Mutational analysis of a minibinder against a four-helix bundle protein

The binder covered a long, mostly helical surface of a four-helix bundle protein from Gammaproteobacteria, where aromatic and aliphatic patches flanked a band of basic residues. All effects on binding described here, like the structures behind them, were computed rather than measured.

Target sequence: MKTANSAQATPVAIHDCHQLLAWIIPQLDHFPQARRFTLGEKLEWLLMDVLEFLLEAAYQKGDAKLQMLARANRKLAVARHLWRLGFELKVCSFNAYQHGAELMVDLRKALFSRIVVTGMPEHAGAARRVVEQQTVEPALRQPQQEPAR

Starting binder, with 63 residues and two helices: MDDIIDFLESELEYAIKEYEIAEEALKSSKPTGTTKKIYSELLEEFEEEMEELEDLLRAKKKR

The predicted pose of the binder on its target:
């Protein structure tokens, strides 16, 4: 819960990464065998690396934290690209692609906000909070919000 | 399908917004060293993403 002491709370990015992994790993198990052991395996490892770097970053400060967050971001960028490739190769449906892509975007927003805020000077706290809200506080999304099913 | 076009357009809008925020952070905080390098890498990433999304949208809309 991130409303507790922020040094002890799970950051939004870690939560988003957990949700992405919990959802996408079963999706990767449905890939055709040839794609599962190439594209699927790469995606799984990339996203597990993202989680590891986020967890390490939670215990770091300054440049070390920033470098861990940047490494997570690069891994996520590759994962997002490969996820789209999977859709282009028709390994997953559009609905699955869209949902996975949305989860990855949510994760990137949280990660991006932390990178920008972590890099800003401490005395710029008000400006840092504005940036954080603009990157993490999504407006209500376009029509793919949770419909009644 | 038109739903993929709408989704990709939404993705492009987010990438542009993130680019603008990163660009403003770079200009207003004037970071140095590691922070400047990482902010610059973010800008490059968002530029590349915007180009890719624009190319994909162009291809999907070509009929």
């Amino acid at each position: 819960m991130k409303t507790a002491n922020s040094a002890q709370a799970t950051p939004v990015a870690i939560h988003d990464c957990h949700q992405l992994l919990a959802w996408i790993i079963p999706q990767l198990d449905h890939f055709p065998q040839a794609r599962r052991f190439t594209l699927g395996e790469k995606l799984e490892w990339l996203l597990m690396d993202v989680l590891e770097f986020l967890l390490e970053a939670a215990y770091q400060k300054g440049d070390a934290k920033l470098q861990m967050l940047a490494r997570a971001n690069r891994k996520l960028a590759v994962a997002r690209h490969l996820w789209r490739l999977g859709f282009e190769l028709k390994v997953c449906s559009f609905n699955a692609y869209q949902h996975g892509a949305e989860l990855m975007v949510d994760l990137r927003k949280a990660l991006f906000s932390r990178i920008v805020v972590t890099g800003m000077p401490e005395h710029a706290g008000a400006a840092r909070r504005v940036v954080e809200q603009q990157t993490v506080e999504p407006a209500l999304r376009q029509p793919q919000q949770e419909p009644a099913r | 399908m038109d739903d993929i076009i709408d989704f990709l357009e939404s993705e492009l809008e987010y990438a542009i917004k993130e680019y603008e925020i990163a660009e403003e952070a770079l200009k207003s905080s004037k970071p140095t060293g590691t922070t400047k390098k990482i902010y610059s890498e973010l800008l490059e990433e968002f530029e590349e993403e915007m180009e890719e999304l624009e190319d994909l949208l162009r291809a999907k809309k070509k009929r």

Each variant was made from the best design so far, termed the incumbent, and compared with it. Mutations always refer to the binder.

1. T32->S altered a loop residue that had no steady contact with the target. With this mutation introduced, binding was predicted to stay about the same, and the starting design was retained. Serine likewise found no partner, which probably explained the indifference.

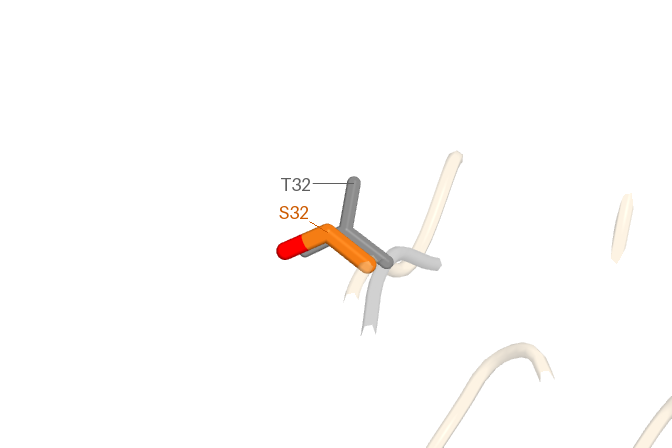
T32->S, with the old side chain gray and the new one orange; target residues, blue in close-ups, are too distant to be drawn here. The close-ups each come from a single predicted structure, whose polar contacts are dashed; a bond that most other predictions lack is treated as absent in the text.

2. L42->W enlarged a second-helix residue that lay against target F112 and I115. Under this variant, the modelled interaction was strongly disfavoured. No reliable bound arrangement emerged, perhaps because the indole could not fit the space that leucine had occupied.

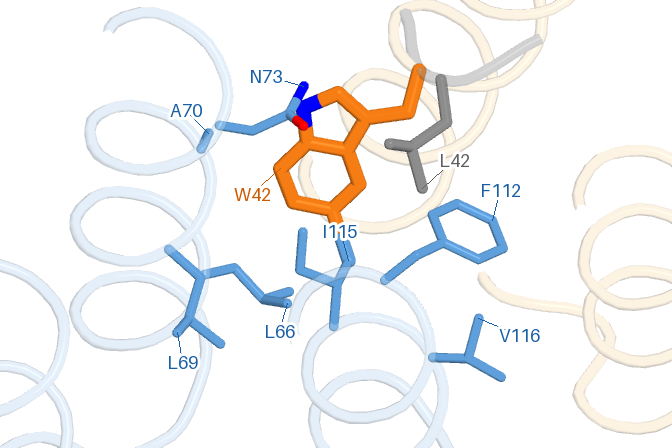
L42->W among target residues including A70, N73, F112 and I115.

3. I4->Y changed a first-helix residue nestled against target F87, F94 and Y97. The model indicated greatly improved binding, and the variant became the incumbent. Tyrosine kept these aromatic neighbours and hydrogen-bonded to target E88, which also gained a salt bridge from binder K60. A ring tipped with a hydroxyl apparently suited this hydrophobic patch with its acidic rim.

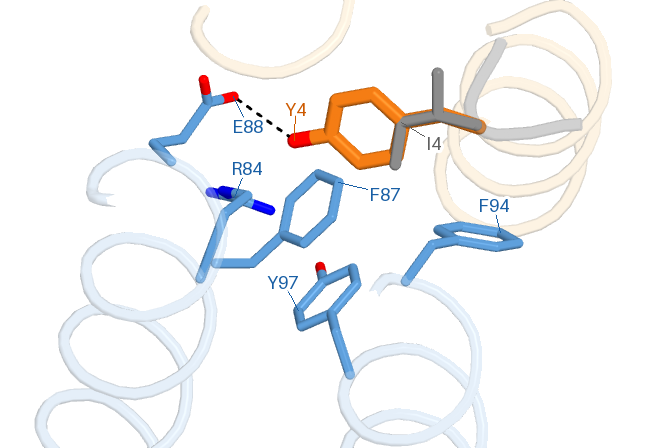
I4->Y beside target F87, E88, F94 and Y97.

4. Y39->R + L42->K + E45->D altered the second helix. Y39 had hydrogen-bonded to the target backbone at V116 and M120, L42 had touched target F112, and E45 had engaged target N73 and R108. Relative to the incumbent, predicted affinity fell sharply. The binder could not be placed with confidence. Positive charges facing a partly hydrophobic, partly basic surface were a plausible cause, although no mutation was isolated.

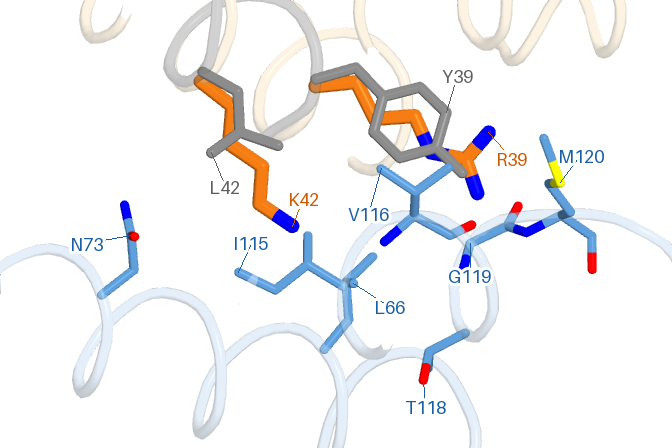
Y39->R and L42->K, laid onto the earlier pose, near target N73, I115, V116 and M120.

5. F7->V shrank a first-helix residue that had spread across target F94, Y97, Q98, A101 and E102. With valine introduced, binding was predicted to improve, and the mutation was carried forward. V7 touched target F94 and Q98, while binder E11 gained a salt bridge to target R84. Removing the ring may have let the helix settle more favourably.

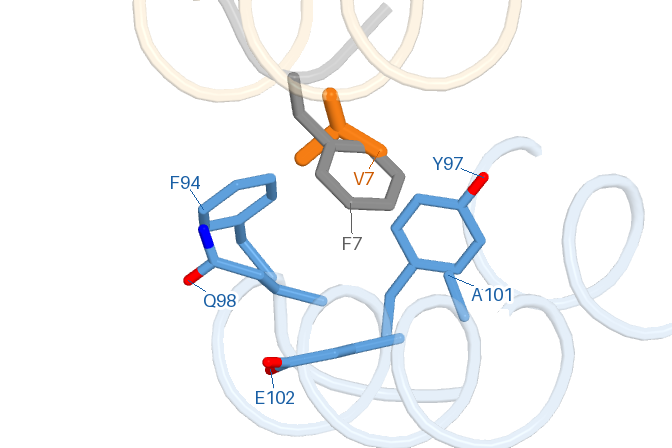
F7->V facing target F94, Y97, Q98, A101 and E102.

6. A22->Y replaced a first-helix methyl group that rested on target F112. The computed interaction was heavily disfavoured. Tyrosine additionally reached target I115 and V116, but binder L42 lost target F112, and binder E11 lost its salt bridge to target R80. The ring probably crowded an already closely packed region.

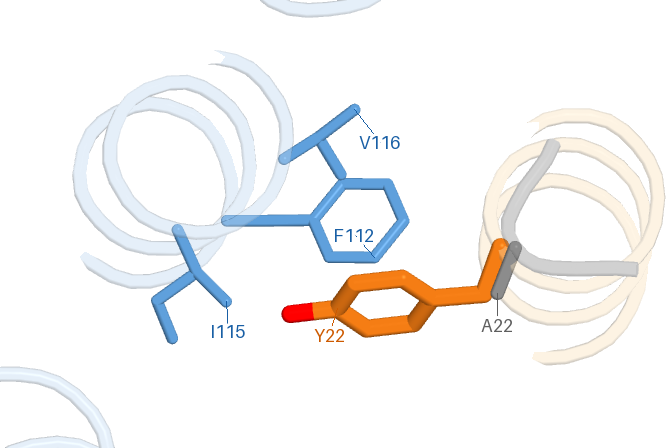
A22->Y beside target F112, I115 and V116.

7. Y14->F + F46->Q + L53->W spanned both helices. Y14 had contacted target V105 and K109, F46 had lain on target R108 and F112, and L53 had grazed target R84. The model returned severely impaired binding. F14 added contact with target R108, Q46 hydrogen-bonded to that arginine but left F112, and W53 leaned on target R84. Binder E11 lost its bridge to R84, suggesting interference from tryptophan, though the individual effects could not be separated.

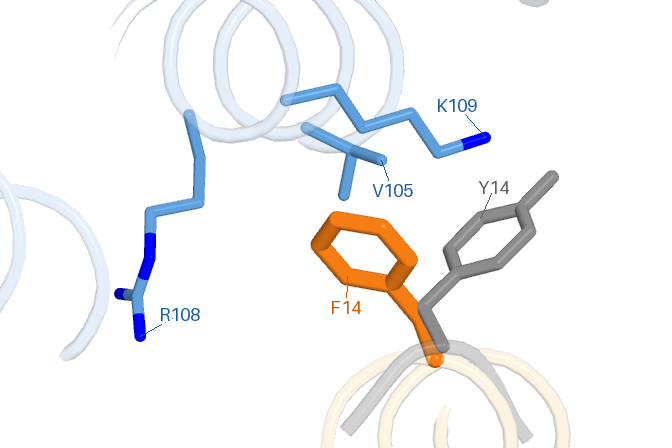
Y14->F with target V105, R108 and K109.

8. L42->H put a polar ring in place of the leucine touching target F112. Compared with the incumbent, the variant showed a large loss of predicted affinity. Histidine contacted target F112 and I115 and hydrogen-bonded to target N73, while binder E11 lost its bridge to target R80. The new bond presumably did not repay the change in shape or the burial of polar atoms.

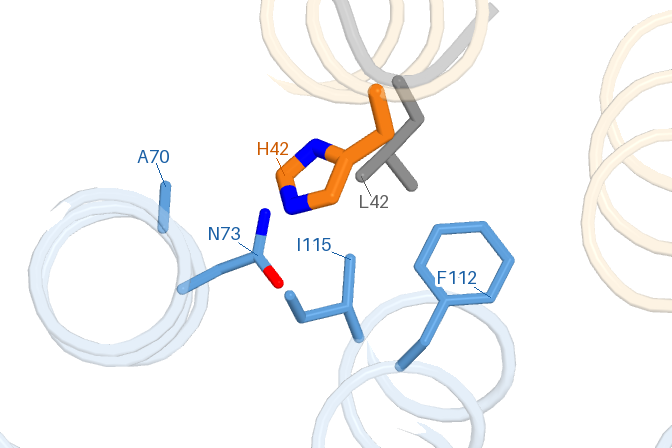
L42->H among target A70, N73, F112 and I115.

9. T35->A + F46->A + K60->D shortened second-helix side chains. T35 had met target L66 and G119, F46 had covered target R108 and F112, and K60 had brushed target E88. With these mutations introduced, expected binding was about the same, and they were not kept. A35 retained target G119, whereas A46 and D60 had no stable partners. The lost contacts seemed dispensable, unless new packing of binder I21 on target V116 compensated.

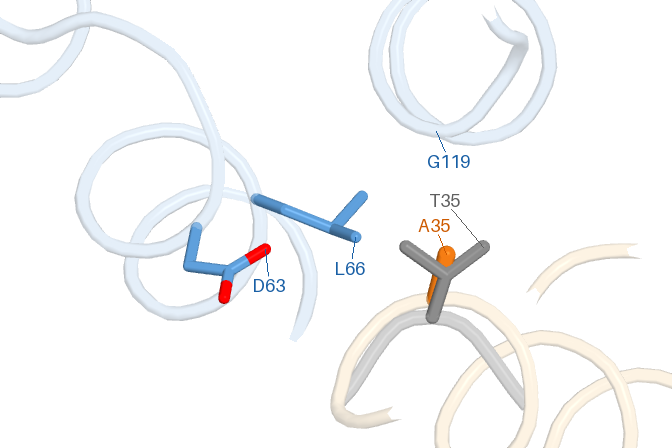
T35->A near target D63, L66 and G119.

10. L42->I moved the branch point of the side chain adjoining target F112. Under this variant, interaction was predicted to be strongly disfavoured. Isoleucine met target A70 and I115 instead, and binder T34, T35 and I38 each lost some packing. Because the isomers are similarly hydrophobic, shape was the likely discriminator.

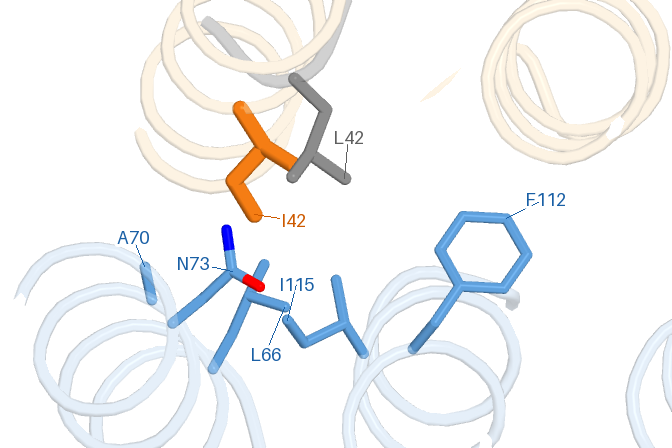
L42->I with target L66, A70, F112 and I115.

11. D3->R + Y14->Q + S29->Y ran the length of the first helix. D3 had touched target F94, Y14 had met target V105 and K109, and S29 had only just reached target P121. The model reported improved binding, making this variant the incumbent. R3 kept target F94 and hydrogen-bonded to target N95 and Q98, Q14 retained target K109, and Y29 lay across the target loop at M120, P121 and A124. Longer side chains at the helix ends plausibly extended the interface, but none could be credited alone.

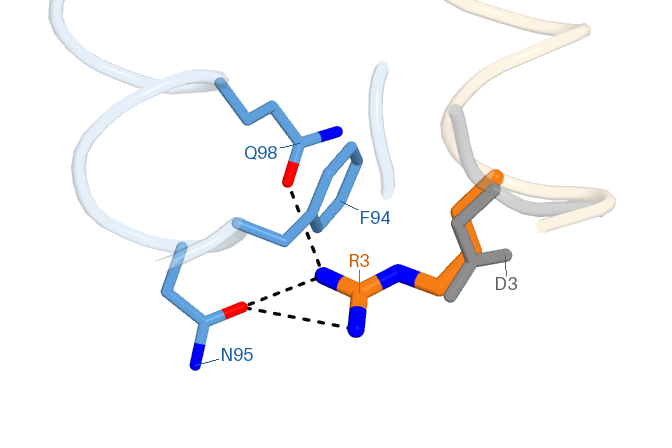
D3->R beside target F94, N95 and Q98.

12. D6->G + L8->P + L53->M affected peripheral residues: D6 had no persistent partner, and both leucines had skimmed target R84. Against the incumbent, computed affinity dropped steeply. The binder shifted, with the G6 backbone bonding to target Q98, P8 meeting target E102 and M53 lacking steady contact. Binder R3 left its partners and approached the like-charged target R80. Glycine and proline both destabilise helices and probably distorted the first one.

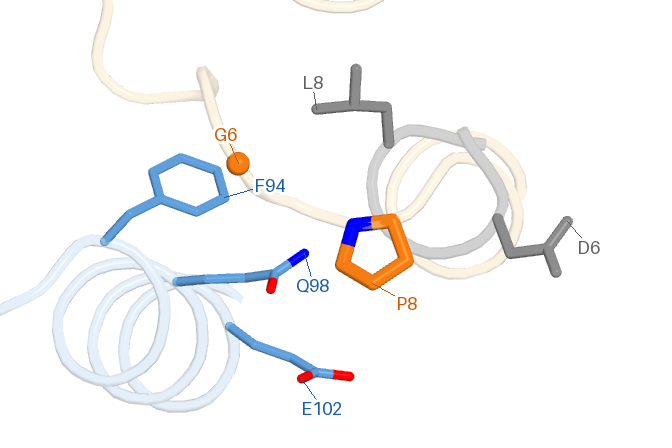
L8->P and D6->G near target F94, Q98 and E102, with the old binder laid onto the new pose.

13. E11->Q + Y39->E + E45->D altered several polar contacts. E11 had bridged target R80 and R84, Y39 had bonded to the backbone of target V116, and E45 had engaged target N73 and R108. With this set introduced, binding was predicted to weaken greatly. Q11 hydrogen-bonded to target Y97, E39 scarcely reached the surface, and D45 paired with target R74. Lost charge pairing at position 11 and lost aromatic packing at 39 may both have contributed.

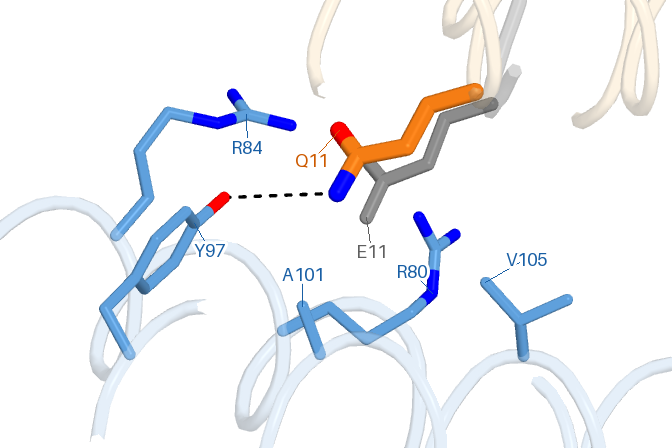
E11->Q with target R80, R84, Y97 and V105.

14. I38->F + L42->D + E45->F rearranged the polarity of the second helix. I38 had sat on target L66, Q67 and A70, L42 on target F112, and E45 by target N73 and R108. The modelled interaction was severely disfavoured. In a shifted pose, F38 touched target L66 and A70, D42 paired with target R74, and F45 met target A77. Placing a carboxylate at a hydrophobic position was one likely cause.

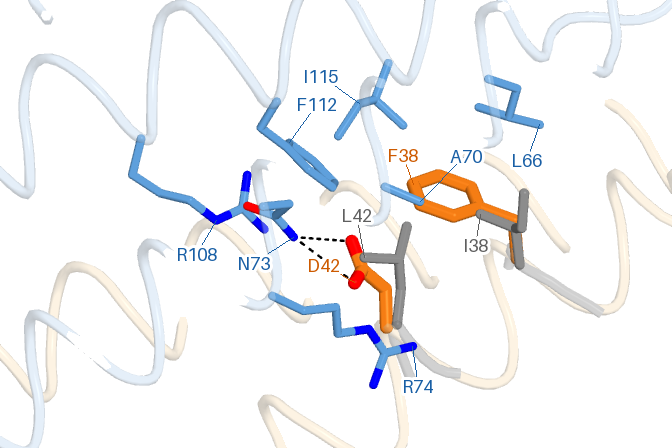
I38->F and L42->D near target L66, A70, R74 and F112.

15. A22->Y was repeated on the current incumbent, where alanine still adjoined target F112. The model gave greatly impaired binding. Tyrosine contacted target F112, V116 and V131, but binder E11, E18 and T34 lost packing. A similar result in both backgrounds supported a size limit here.

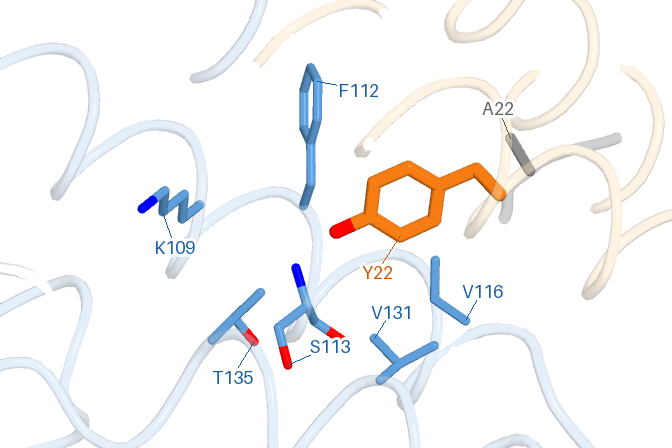
A22->Y among target residues including F112, V116 and V131.

16. I38->L exchanged isomers against target L66, Q67 and A70. In comparison with the incumbent, the variant lost predicted affinity. Leucine kept only target L66, and binder L42 parted from target F112. Branching close to the backbone may have fitted this surface better.

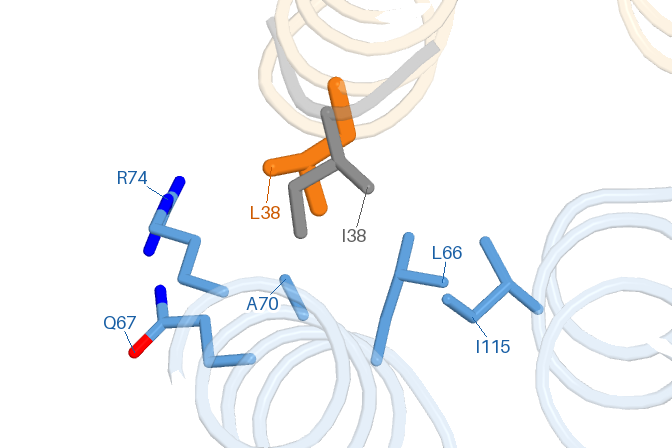
I38->L facing target L66, Q67 and A70.

17. A22->V modestly enlarged the residue resting on target F112. With valine introduced, binding was expected to remain about the same, and the incumbent stood. V22 preserved that contact, suggesting room for a small branched group, though not for tyrosine.

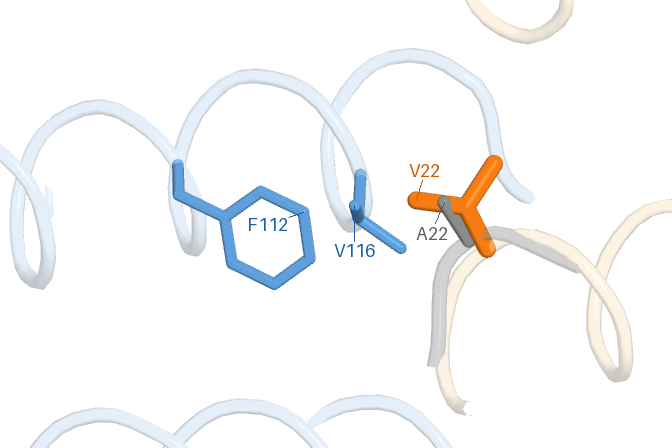
A22->V beside target F112 and V116.

18. F46->M replaced the ring lying on target R108 and F112 with a flexible chain. The computed interaction was essentially unaffected, and phenylalanine was retained. Methionine still touched target F112, while binder E45 exchanged target N73 and R108 for R74. Aromaticity therefore appeared unnecessary at position 46.

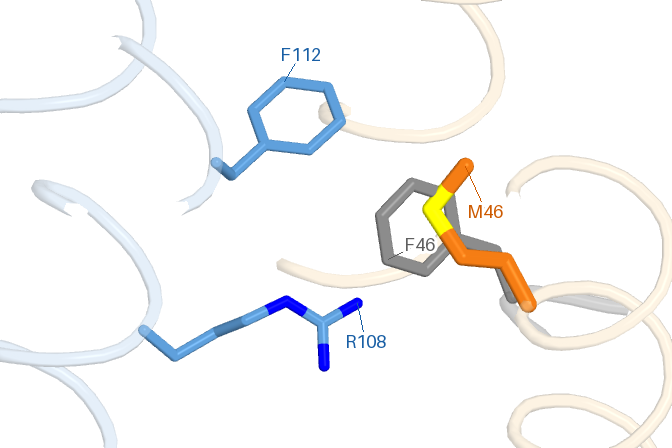
F46->M with target R108 and F112.

19. I38->V + E45->A + L56->M altered the second helix. I38 had contacted target L66, Q67 and A70, E45 had engaged target N73 and R108, and L56 had leaned on target R84. The model showed roughly unaltered binding, so the incumbent remained. V38 kept target A70, M56 kept target R84, and A45 had no steady partner. Barring compensation, the polar bonds of E45 seemed to contribute little.

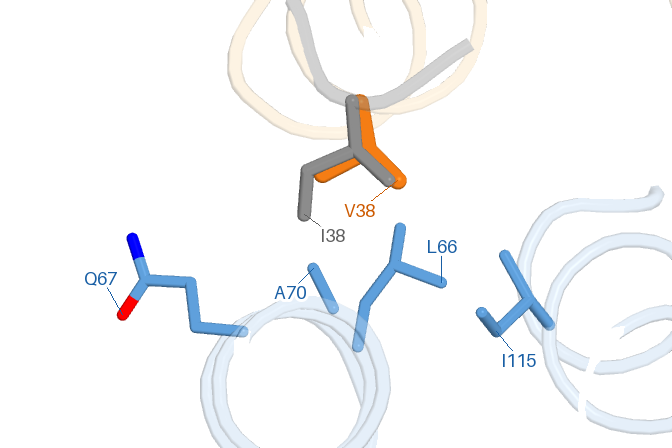
I38->V near target L66, Q67, A70 and I115.

The best design carried D3->R + I4->Y + F7->V + Y14->Q + S29->Y. Its interface was modelled confidently, and it was predicted to bind far better than the starting binder.

Final sequence: MDRYIDVLESELEQAIKEYEIAEEALKSYKPTGTTKKIYSELLEEFEEEMEELEDLLRAKKKR

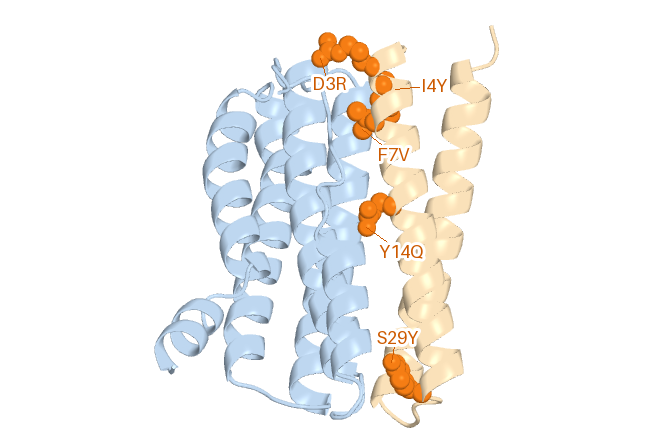
The final complex, with the target pale blue, the binder pale orange and side chains that differ from the start as orange spheres.

Overall, the predictions favoured hydrophobic packing on either side of an acidic stretch of the binder. The clearest preferences were for tyrosine at position 4, against target F87, E88, F94 and Y97, for valine over phenylalanine at 7, and for leucine at 42, against target F112. Position 22 suited a small residue, and 38 apparently a β-branched one. Combined mutations gave less direct support for arginine at 3, tyrosine at 29 and 39, and glutamate at 11. Binder E18, E49 and E52 also paired with target arginines but were never varied, while positions 35, 45, 46 and 56 appeared more permissive. The predictions argued against any tested replacement of L42, tyrosine at 22 and leucine at 38, and, less certainly, against charge at 39 or helix breakers early in the first helix.